# Reading a minibinder's interface with a UspA domain

An arginine ends the chain of the target, a UspA domain-containing protein from Methanobacterium. It follows a largely nonpolar strand, which a 94-residue minibinder meets with a strand of its own and a helix. All structures and effects here come from computation, not experiment.

Target: MYEKILLPTDGSENAKRAAEQAFQIGSRSGAEILVLYVVETPRFSGIRSVNKAELKKELEQDVQRVFDEYSHMLTGIIDGGKCRKDVKLDLKFKEGSPADKILKTIDEENIDLVVMGTAGRHGVNRFLLGSVAENTMRSAPCPVLVIR

Starting binder: MRRRRRRGRGPDIDEDDAEEALIDAVLRLLELRDKYGKTPEDYKKVLEESVKIAKELKKKNPDAEIYLHFPFPGGEFLFEVSDDKPSVKWLKAR

Backbone model:
């Protein structure tokens, strides 16, 4: 039985579709769900801005937007009867390399299942399993599920 | 893009029915790990059931893509269903 599911997201529609499926999987297995939004921080590329406060505000707003979207998705699935009302959802973000942060979170949070979406666009190019998903599958100490 | 429909065959494939088939297939695959994977005979059963699950899934959800990696002590199990080649590919490592 799985106890804690990690759901990494980049906020894309593929990630949201995977999230809806992960919520249903978690509900039926009784697992807690941790949504992890990994934000790649732009490197300074010669545009060193005195707008650090603005960039931080934009990050915080983006993170809050993503968290609100996932909370509302879960609420809608519960209201639609596809999930139990007592599904536990936790929401976190980290800055950095997605594959590294996913693997670190697996260890820190005792994750026993990772659910990810494919990195395709509208199914046009199935090669885009994505380096993040591929690296996670190769390195994770727990099962990794990638679905479309 | 698509549809909906119960277990029956309506005018087209219902996206709700196709999604339910996907979730059911995933849950069945995940449960196999809990019941099997301790002996060579268990691995054989996991493979046989996984192929059956994949075939049933593709009938109900032809567009489904599932990549599931199970690390086990001493090996790993890969389940793969993709939509550009509707086939099941099993790679068993040591």
């Amino acid at each position: 039985m799985y106890e804690k599911i990690l759901l990494p997201t980049d906020g894309s529609e593929n990630a949201k579709r995977a999230a809806e499926q992960a919520f249903q999987i978690g509900s039926r297995s009784g697992a807690e769900i941790l949504v992890l939004y990994v934000v790649e921080t732009p490197r300074f590329s010669g545009i060193r801005s005195v707008n650090k406060a603005e960039l931080k505000k934009e990050l915080e707003q983006d993170v809050q937007r993503v968290f609100d979207e996932y909370s509302h998705m879960l609420t809608g699935i519960i209201d639609g009867g596809k999930c139990r009302k007592d599904v536990k959802l936790d929401l976190k973000f980290k800055e950095g390399s997605p594959a590294d942060k996913i693997l670190k979170t697996i260890d820190e949070e005792n994750i026993d299942l990772v659910v990810m979406g494919t990195a395709g666009r509208h199914g046009v190019n199935r090669f885009l399993l994505g380096s993040v998903a591929e690296n996670t599958m190769r390195s994770a100490p727990c099962p990794v599920l990638v679905i479309r | 893009m698509r549809r909906r429909r119960r277990r029956g065959r309506g005018p087209d494939i219902d996206e709700d029915d196709a999604e339910e088939a996907l979730i059911d297939a995933v849950l069945r695959l995940l449960e196999l790990r809990d019941k099997y994977g301790k002996t060579p005979e268990d691995y054989k059963k996991v493979l046989e059931e996984s192929v059956k699950i994949a075939k049933e899934l593709k009938k109900k959800n032809p567009d489904a893509e599932i990549y599931l990696h199970f690390p086990f002590p001493g090996g790993e199990f890969l389940f793969e269903v993709s939509d550009d080649k509707p086939s099941v590919k099993w790679l068993k490592a040591r």

Each trial mutates the working design, the best binder so far, and is compared with it.

## Trial 1: E20K, E65D

Is the E20K/E65D variant predicted to retain less affinity than the starting design?

Prediction: No, it holds more. On the binder's helix, K20 replaces a salt bridge to target R28 with a clash of like charges. On its first strand, the shorter D65 keeps the glutamate's salt bridge, packing and backbone hydrogen bonding with target R148, while binder I66 gains contact with target L145. A closer strand fit may outweigh the repulsion, but neither mutation is tested alone. Both enter the working design.

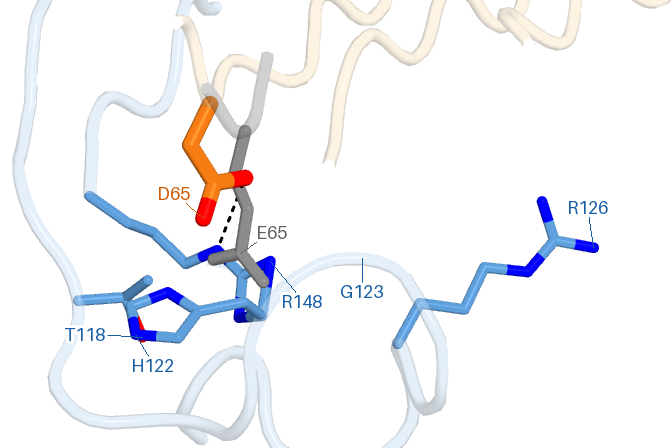
E65D near target R148, R126 and H122, with the old side chain gray, the new one orange and target residues blue. Each close-up shows one of several predicted models, with close polar atoms joined by dashes; the description keeps to bonds found in a majority of the models.

## Trial 2: D65Q, L68W, S82Y

Would D65Q, L68W and S82Y be expected to make the design bind less well?

Prediction: Yes, far less well. Q65 hydrogen-bonds to target R148 but cannot form a salt bridge. Next along the strand, W68 adds target P143 to the leucine's contact with L145, and binder loop residue 82 loses its faint touch on R148. Lost charge pairing or tryptophan's bulk could be responsible.

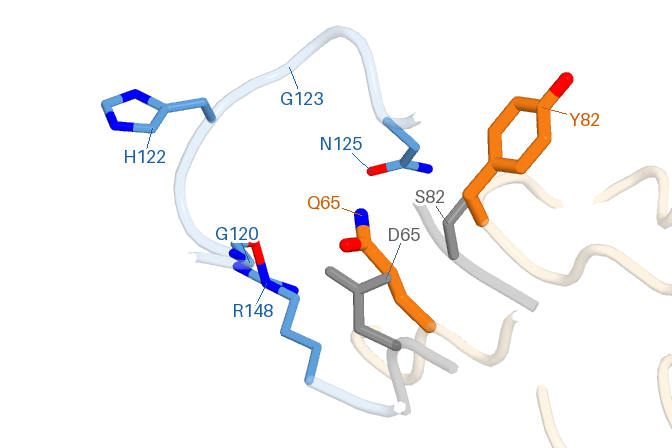
D65Q and S82Y near target R148, H122 and N125.

## Trial 3: E19D, D65L, H69Y

What are E19D, D65L and H69Y predicted to do to the interaction?

Prediction: They loosen it greatly. The shortened helix residue D19 no longer reaches target Q24 or K82. L65 stays paired with R148 but forfeits the salt bridge. Y69 still rests against target M137, without the histidine's hydrogen bond to that residue's backbone. Binder I66 also leaves target L145 and I147, so no single loss can take the blame.

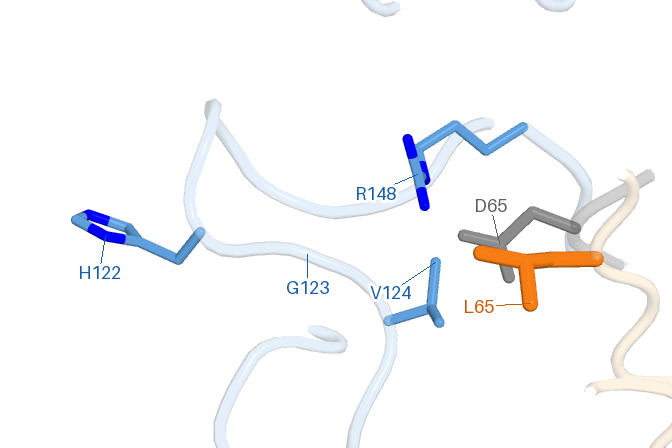
D65L near target R148, H122 and V124.

## Trial 4: E19K, F70E

Where does E19K/F70E belong in predicted binding: stronger, weaker or unchanged?

Prediction: Weaker. K19 gives up the hydrogen bond to target Q24 and the salt bridge to K82, which binder D16 loses too. Strand residue E70 still meets target P143, but a carboxylate is probably a poorer partner for proline than an aromatic ring. Either mutation could account for the decline.

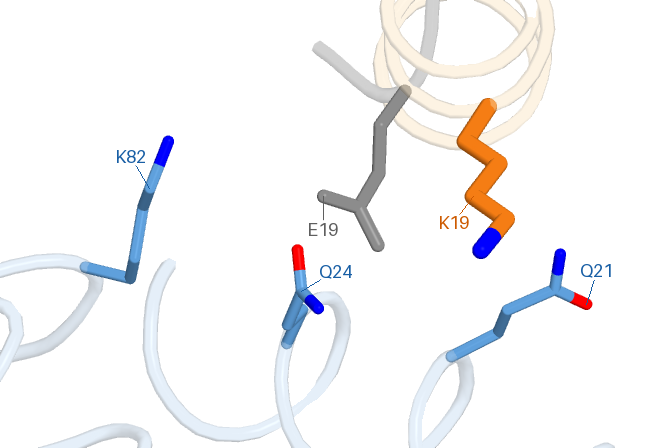
E19K near target Q21, Q24 and K82.

## Trial 5: K20E, Y67I, L78F

Is the K20E/Y67I/L78F variant predicted to retain less affinity than the working design?

Prediction: No, it holds more. E20 restores the salt bridge to target R28. I67 keeps its backbone pairing with target V146 and trades the tyrosine's contacts with L129 and M137 for one with R148. On the second strand, F78 grazes M137, where leucine had no lasting contact. Relieved repulsion and a strand-friendly isoleucine may both help, though their shares are unknown. This becomes the working design, with D65 retained.

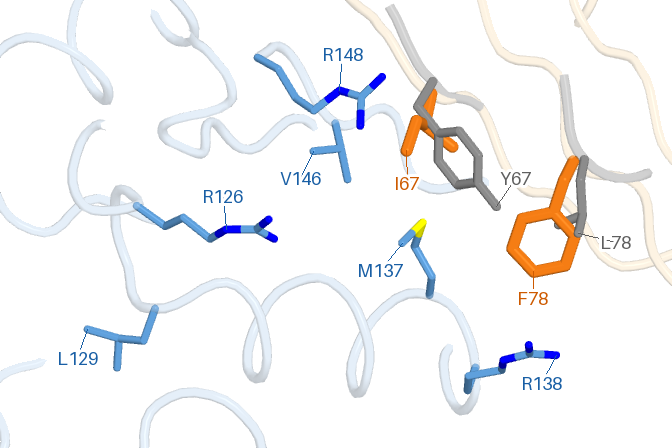
Y67I and L78F near target L129, M137, V146 and R148.

## Trial 6: D65T, S82A

Would D65T and S82A be expected to make the design bind less well?

Prediction: Yes, far less well. T65 touches target F127 and hydrogen-bonds to R148, but the salt bridge disappears. In the binder's loop, A82 brushes R126 and F127 instead of R148. Binder I66 and I67 also lose their side-chain contacts with L145 and R148, respectively, suggesting a less snug strand.

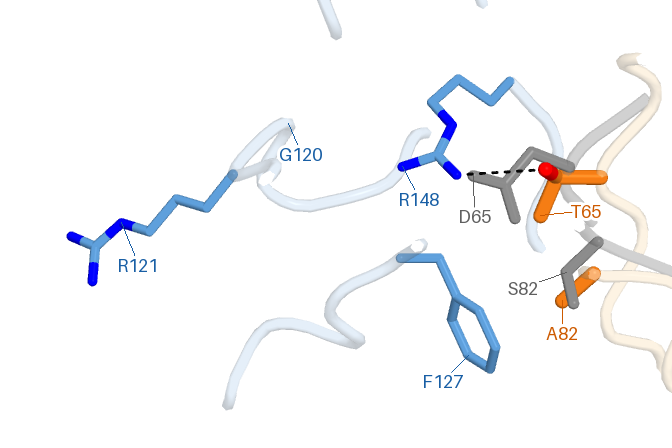
D65T and S82A near target F127, R121 and R148.

## Trial 7: D65T, E80D

What do D65T and E80D do to the modelled interaction?

Prediction: They loosen it. T65 again offers target R148 a hydrogen bond in place of a salt bridge, and the shorter D80, on the second strand, loses the glutamate's bridge to the same arginine. Every uncharged replacement at 65 has accompanied a decline, which suggests that its charge matters, although other mutations were always present.

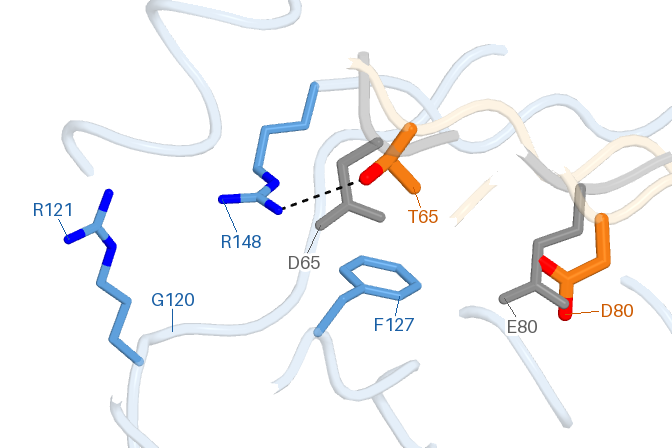
D65T and E80D near target R148, F127 and R121.

## Trial 8: D16E, K55E, P73A

Is D16E/K55E/P73A predicted to be a stronger binder, a weaker one or unchanged?

Prediction: Essentially unchanged. Helix residue 16 loses its salt bridge to target K82, as does binder E19. Positions 55, in the second helix, and 73, in a loop, make no lasting contact before or after. Pairing with K82 appears dispensable, perhaps because water competes for these charges. The working design stays as it is.

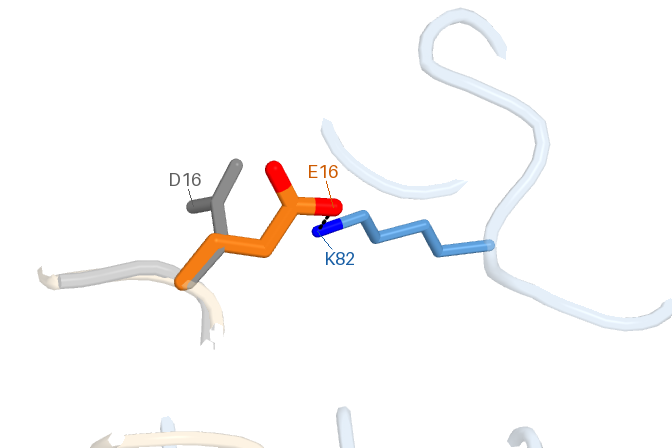
D16E near target K82.

## Trial 9: N61D, K92P

Is the N61D/K92P variant predicted to retain less affinity?

Prediction: No, it retains about the same. Neither loop position 61 nor third-strand position 92 engages the target, before or after, which probably explains the tolerance. Neither mutation is kept.

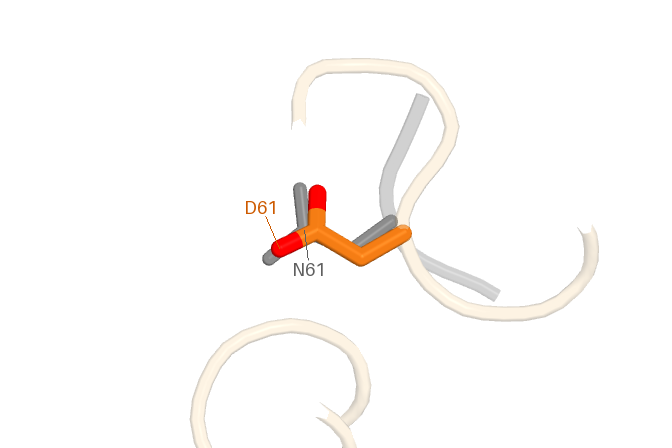
N61D, with no target residue close enough to draw.

## Trial 10: D14T, D17E

Would D14T and D17E be expected to make the design bind less well?

Prediction: No, about as well. Position 14, in a loop, and position 17, early in the first helix, stay clear of the target. Binder E19 gains a hydrogen bond to target Q21 without evident benefit, and the working design stands.

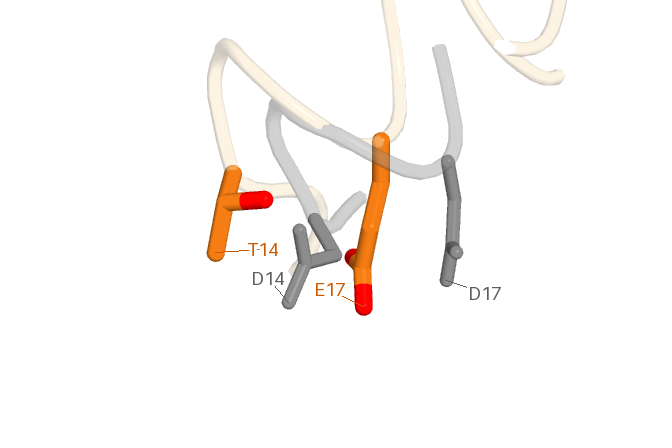
D14T and D17E, with no target residue near enough to show.

## Trial 11: E19Q, E80Q

What are E19Q and E80Q predicted to do to the interaction?

Prediction: Nothing notable; the interaction holds. Q19 sheds both the salt bridge to target K82 and the repulsion from target E20, and only skims that helix. Q80 loses its bridge to R148, while binder D65 keeps its own. The charge at 80 thus seems optional, pointing to D65T as the likelier cause in trial 7. Neither mutation is carried forward.

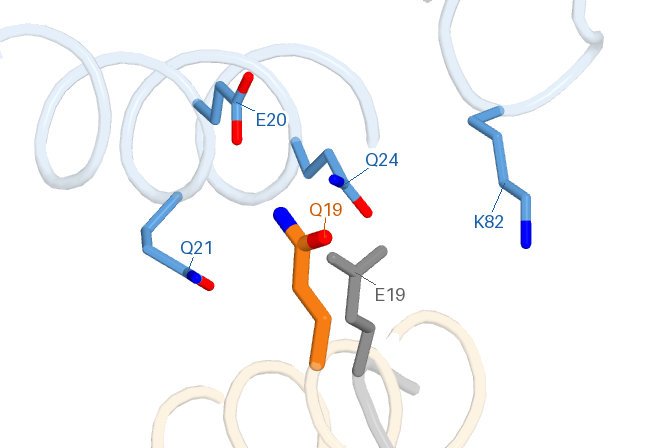
E19Q near target E20, Q21, Q24 and K82.

## Trial 12: M1S, K59D, S82D

Where does M1S/K59D/S82D fall in predicted binding: stronger, weaker or unchanged?

Prediction: Weaker. The binder's first residue and position 59, in its second helix, have no lasting target contact in either form. D82, like the serine, only grazes target R148 and forms no salt bridge. The contacts do not explain this decline.

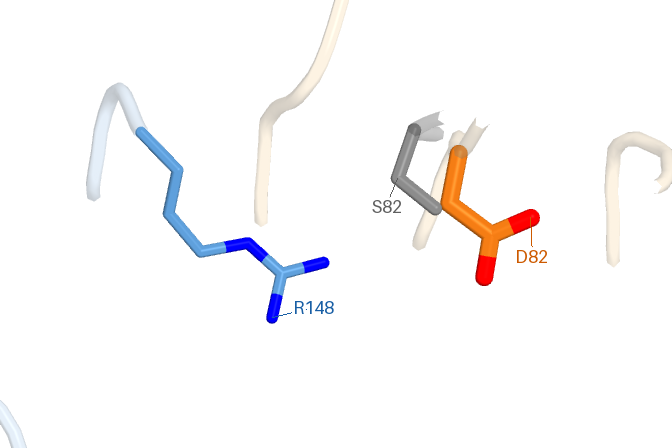
S82D near target R148.

## Trial 13: D16Q, P71I

Is the D16Q/P71I variant predicted to retain less affinity?

Prediction: Yes, much less. Q16 loses the bridge to target K82, a loss tolerated in trial 8. On the first strand, I71 still contacts target C142, but binder I23 and L30 slip off target I25 and P143 as other helix contacts form. Proline's rigidity may help position the binder, though P71I is not isolated.

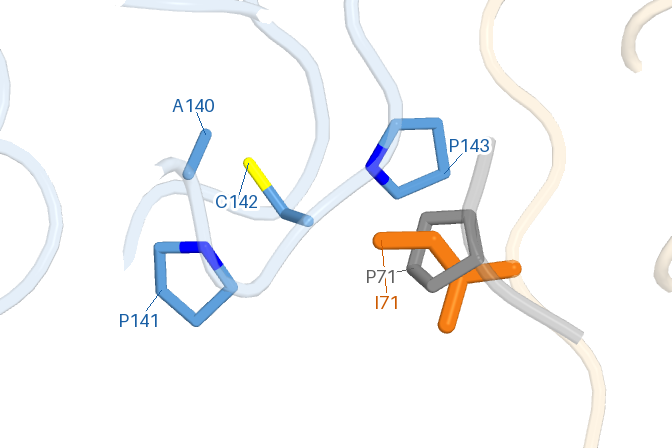
P71I near target A140, P141, C142 and P143.

## Trial 14: L22T, D34M, I66V

Would L22T, D34M and I66V be expected to make the design bind less well?

Prediction: Yes, far less well. On the helix, T22 loses the leucine's contact with target Q21, while M34 settles against target M1 and Y2, which aspartate only grazed. The smaller V66 merely brushes L145 and V146, where isoleucine lay against L145 and I147. The lost nonpolar packing plausibly outweighs whatever methionine adds.

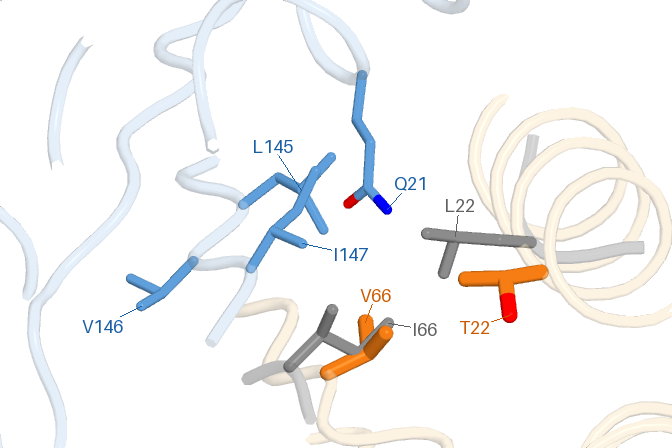
I66V and L22T near target Q21, L145, V146 and I147.

## Trial 15: E20Q, L22Y, E31D

What do E20Q, L22Y and E31D do to the modelled interaction?

Prediction: They loosen it greatly. Along the helix, Q20 reduces the salt bridge with target R28 to a hydrogen bond, Y22 still contacts Q21, and the shorter D31 nearly loses target M1. Since trial 1 improved even with lysine at 20, the lost bridge alone is an unconvincing cause. Tyrosine may fit poorly, but the contacts do not settle it.

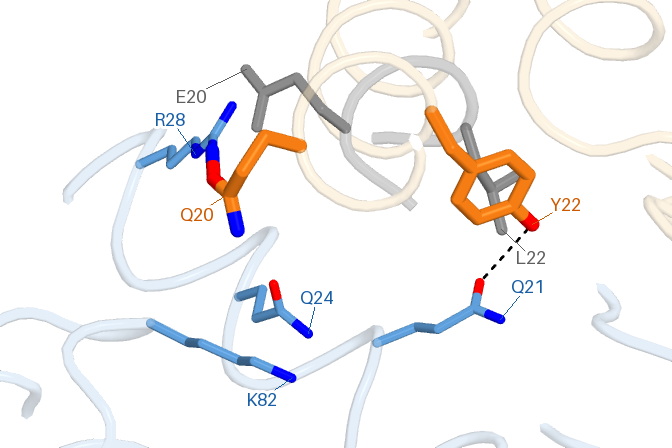
E20Q and L22Y near target Q21, Q24 and R28.

## What this target wants

The best design overall comes from trial 5. It differs from the start by E65D, Y67I and L78F and has a confidently predicted interface.

Final binder: MRRRRRRGRGPDIDEDDAEEALIDAVLRLLELRDKYGKTPEDYKKVLEESVKIAKELKKKNPDADIILHFPFPGGEFFFEVSDDKPSVKWLKAR

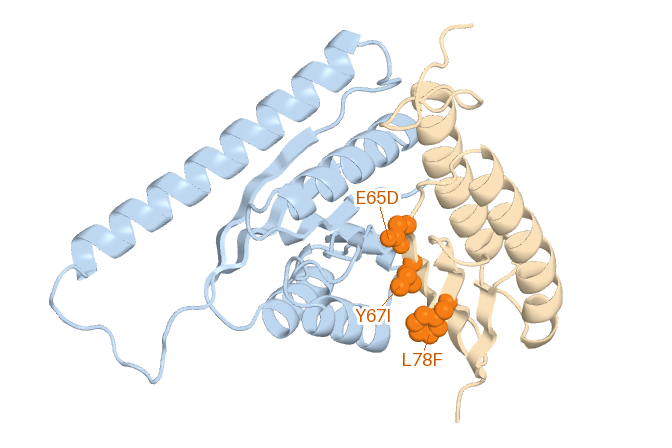
The final complex, with the target pale blue, the binder pale orange and side chains that differ from the start as orange spheres.

The predictions favor a binder strand whose backbone pairs with target V144, V146 and R148 through positions 69, 67 and 65. They favor an acid at 65 facing R148, isoleucine at 66 and 67, leucine at 68 against L145, histidine at 69 bonding to the M137 backbone, and F70 and P71 against P143 and C142.

On the binder's helix, the best model places nonpolar L22, I23, V26, L27 and L30 against the target, with E20 opposite R28. Salt bridges from binder positions 16, 19 and 80 appear optional.

Because the mutations came in groups, the cautions are inferences: avoid neutralizing 65, shrinking 66, enlarging 68, charging 70, or replacing L22, H69 or P71.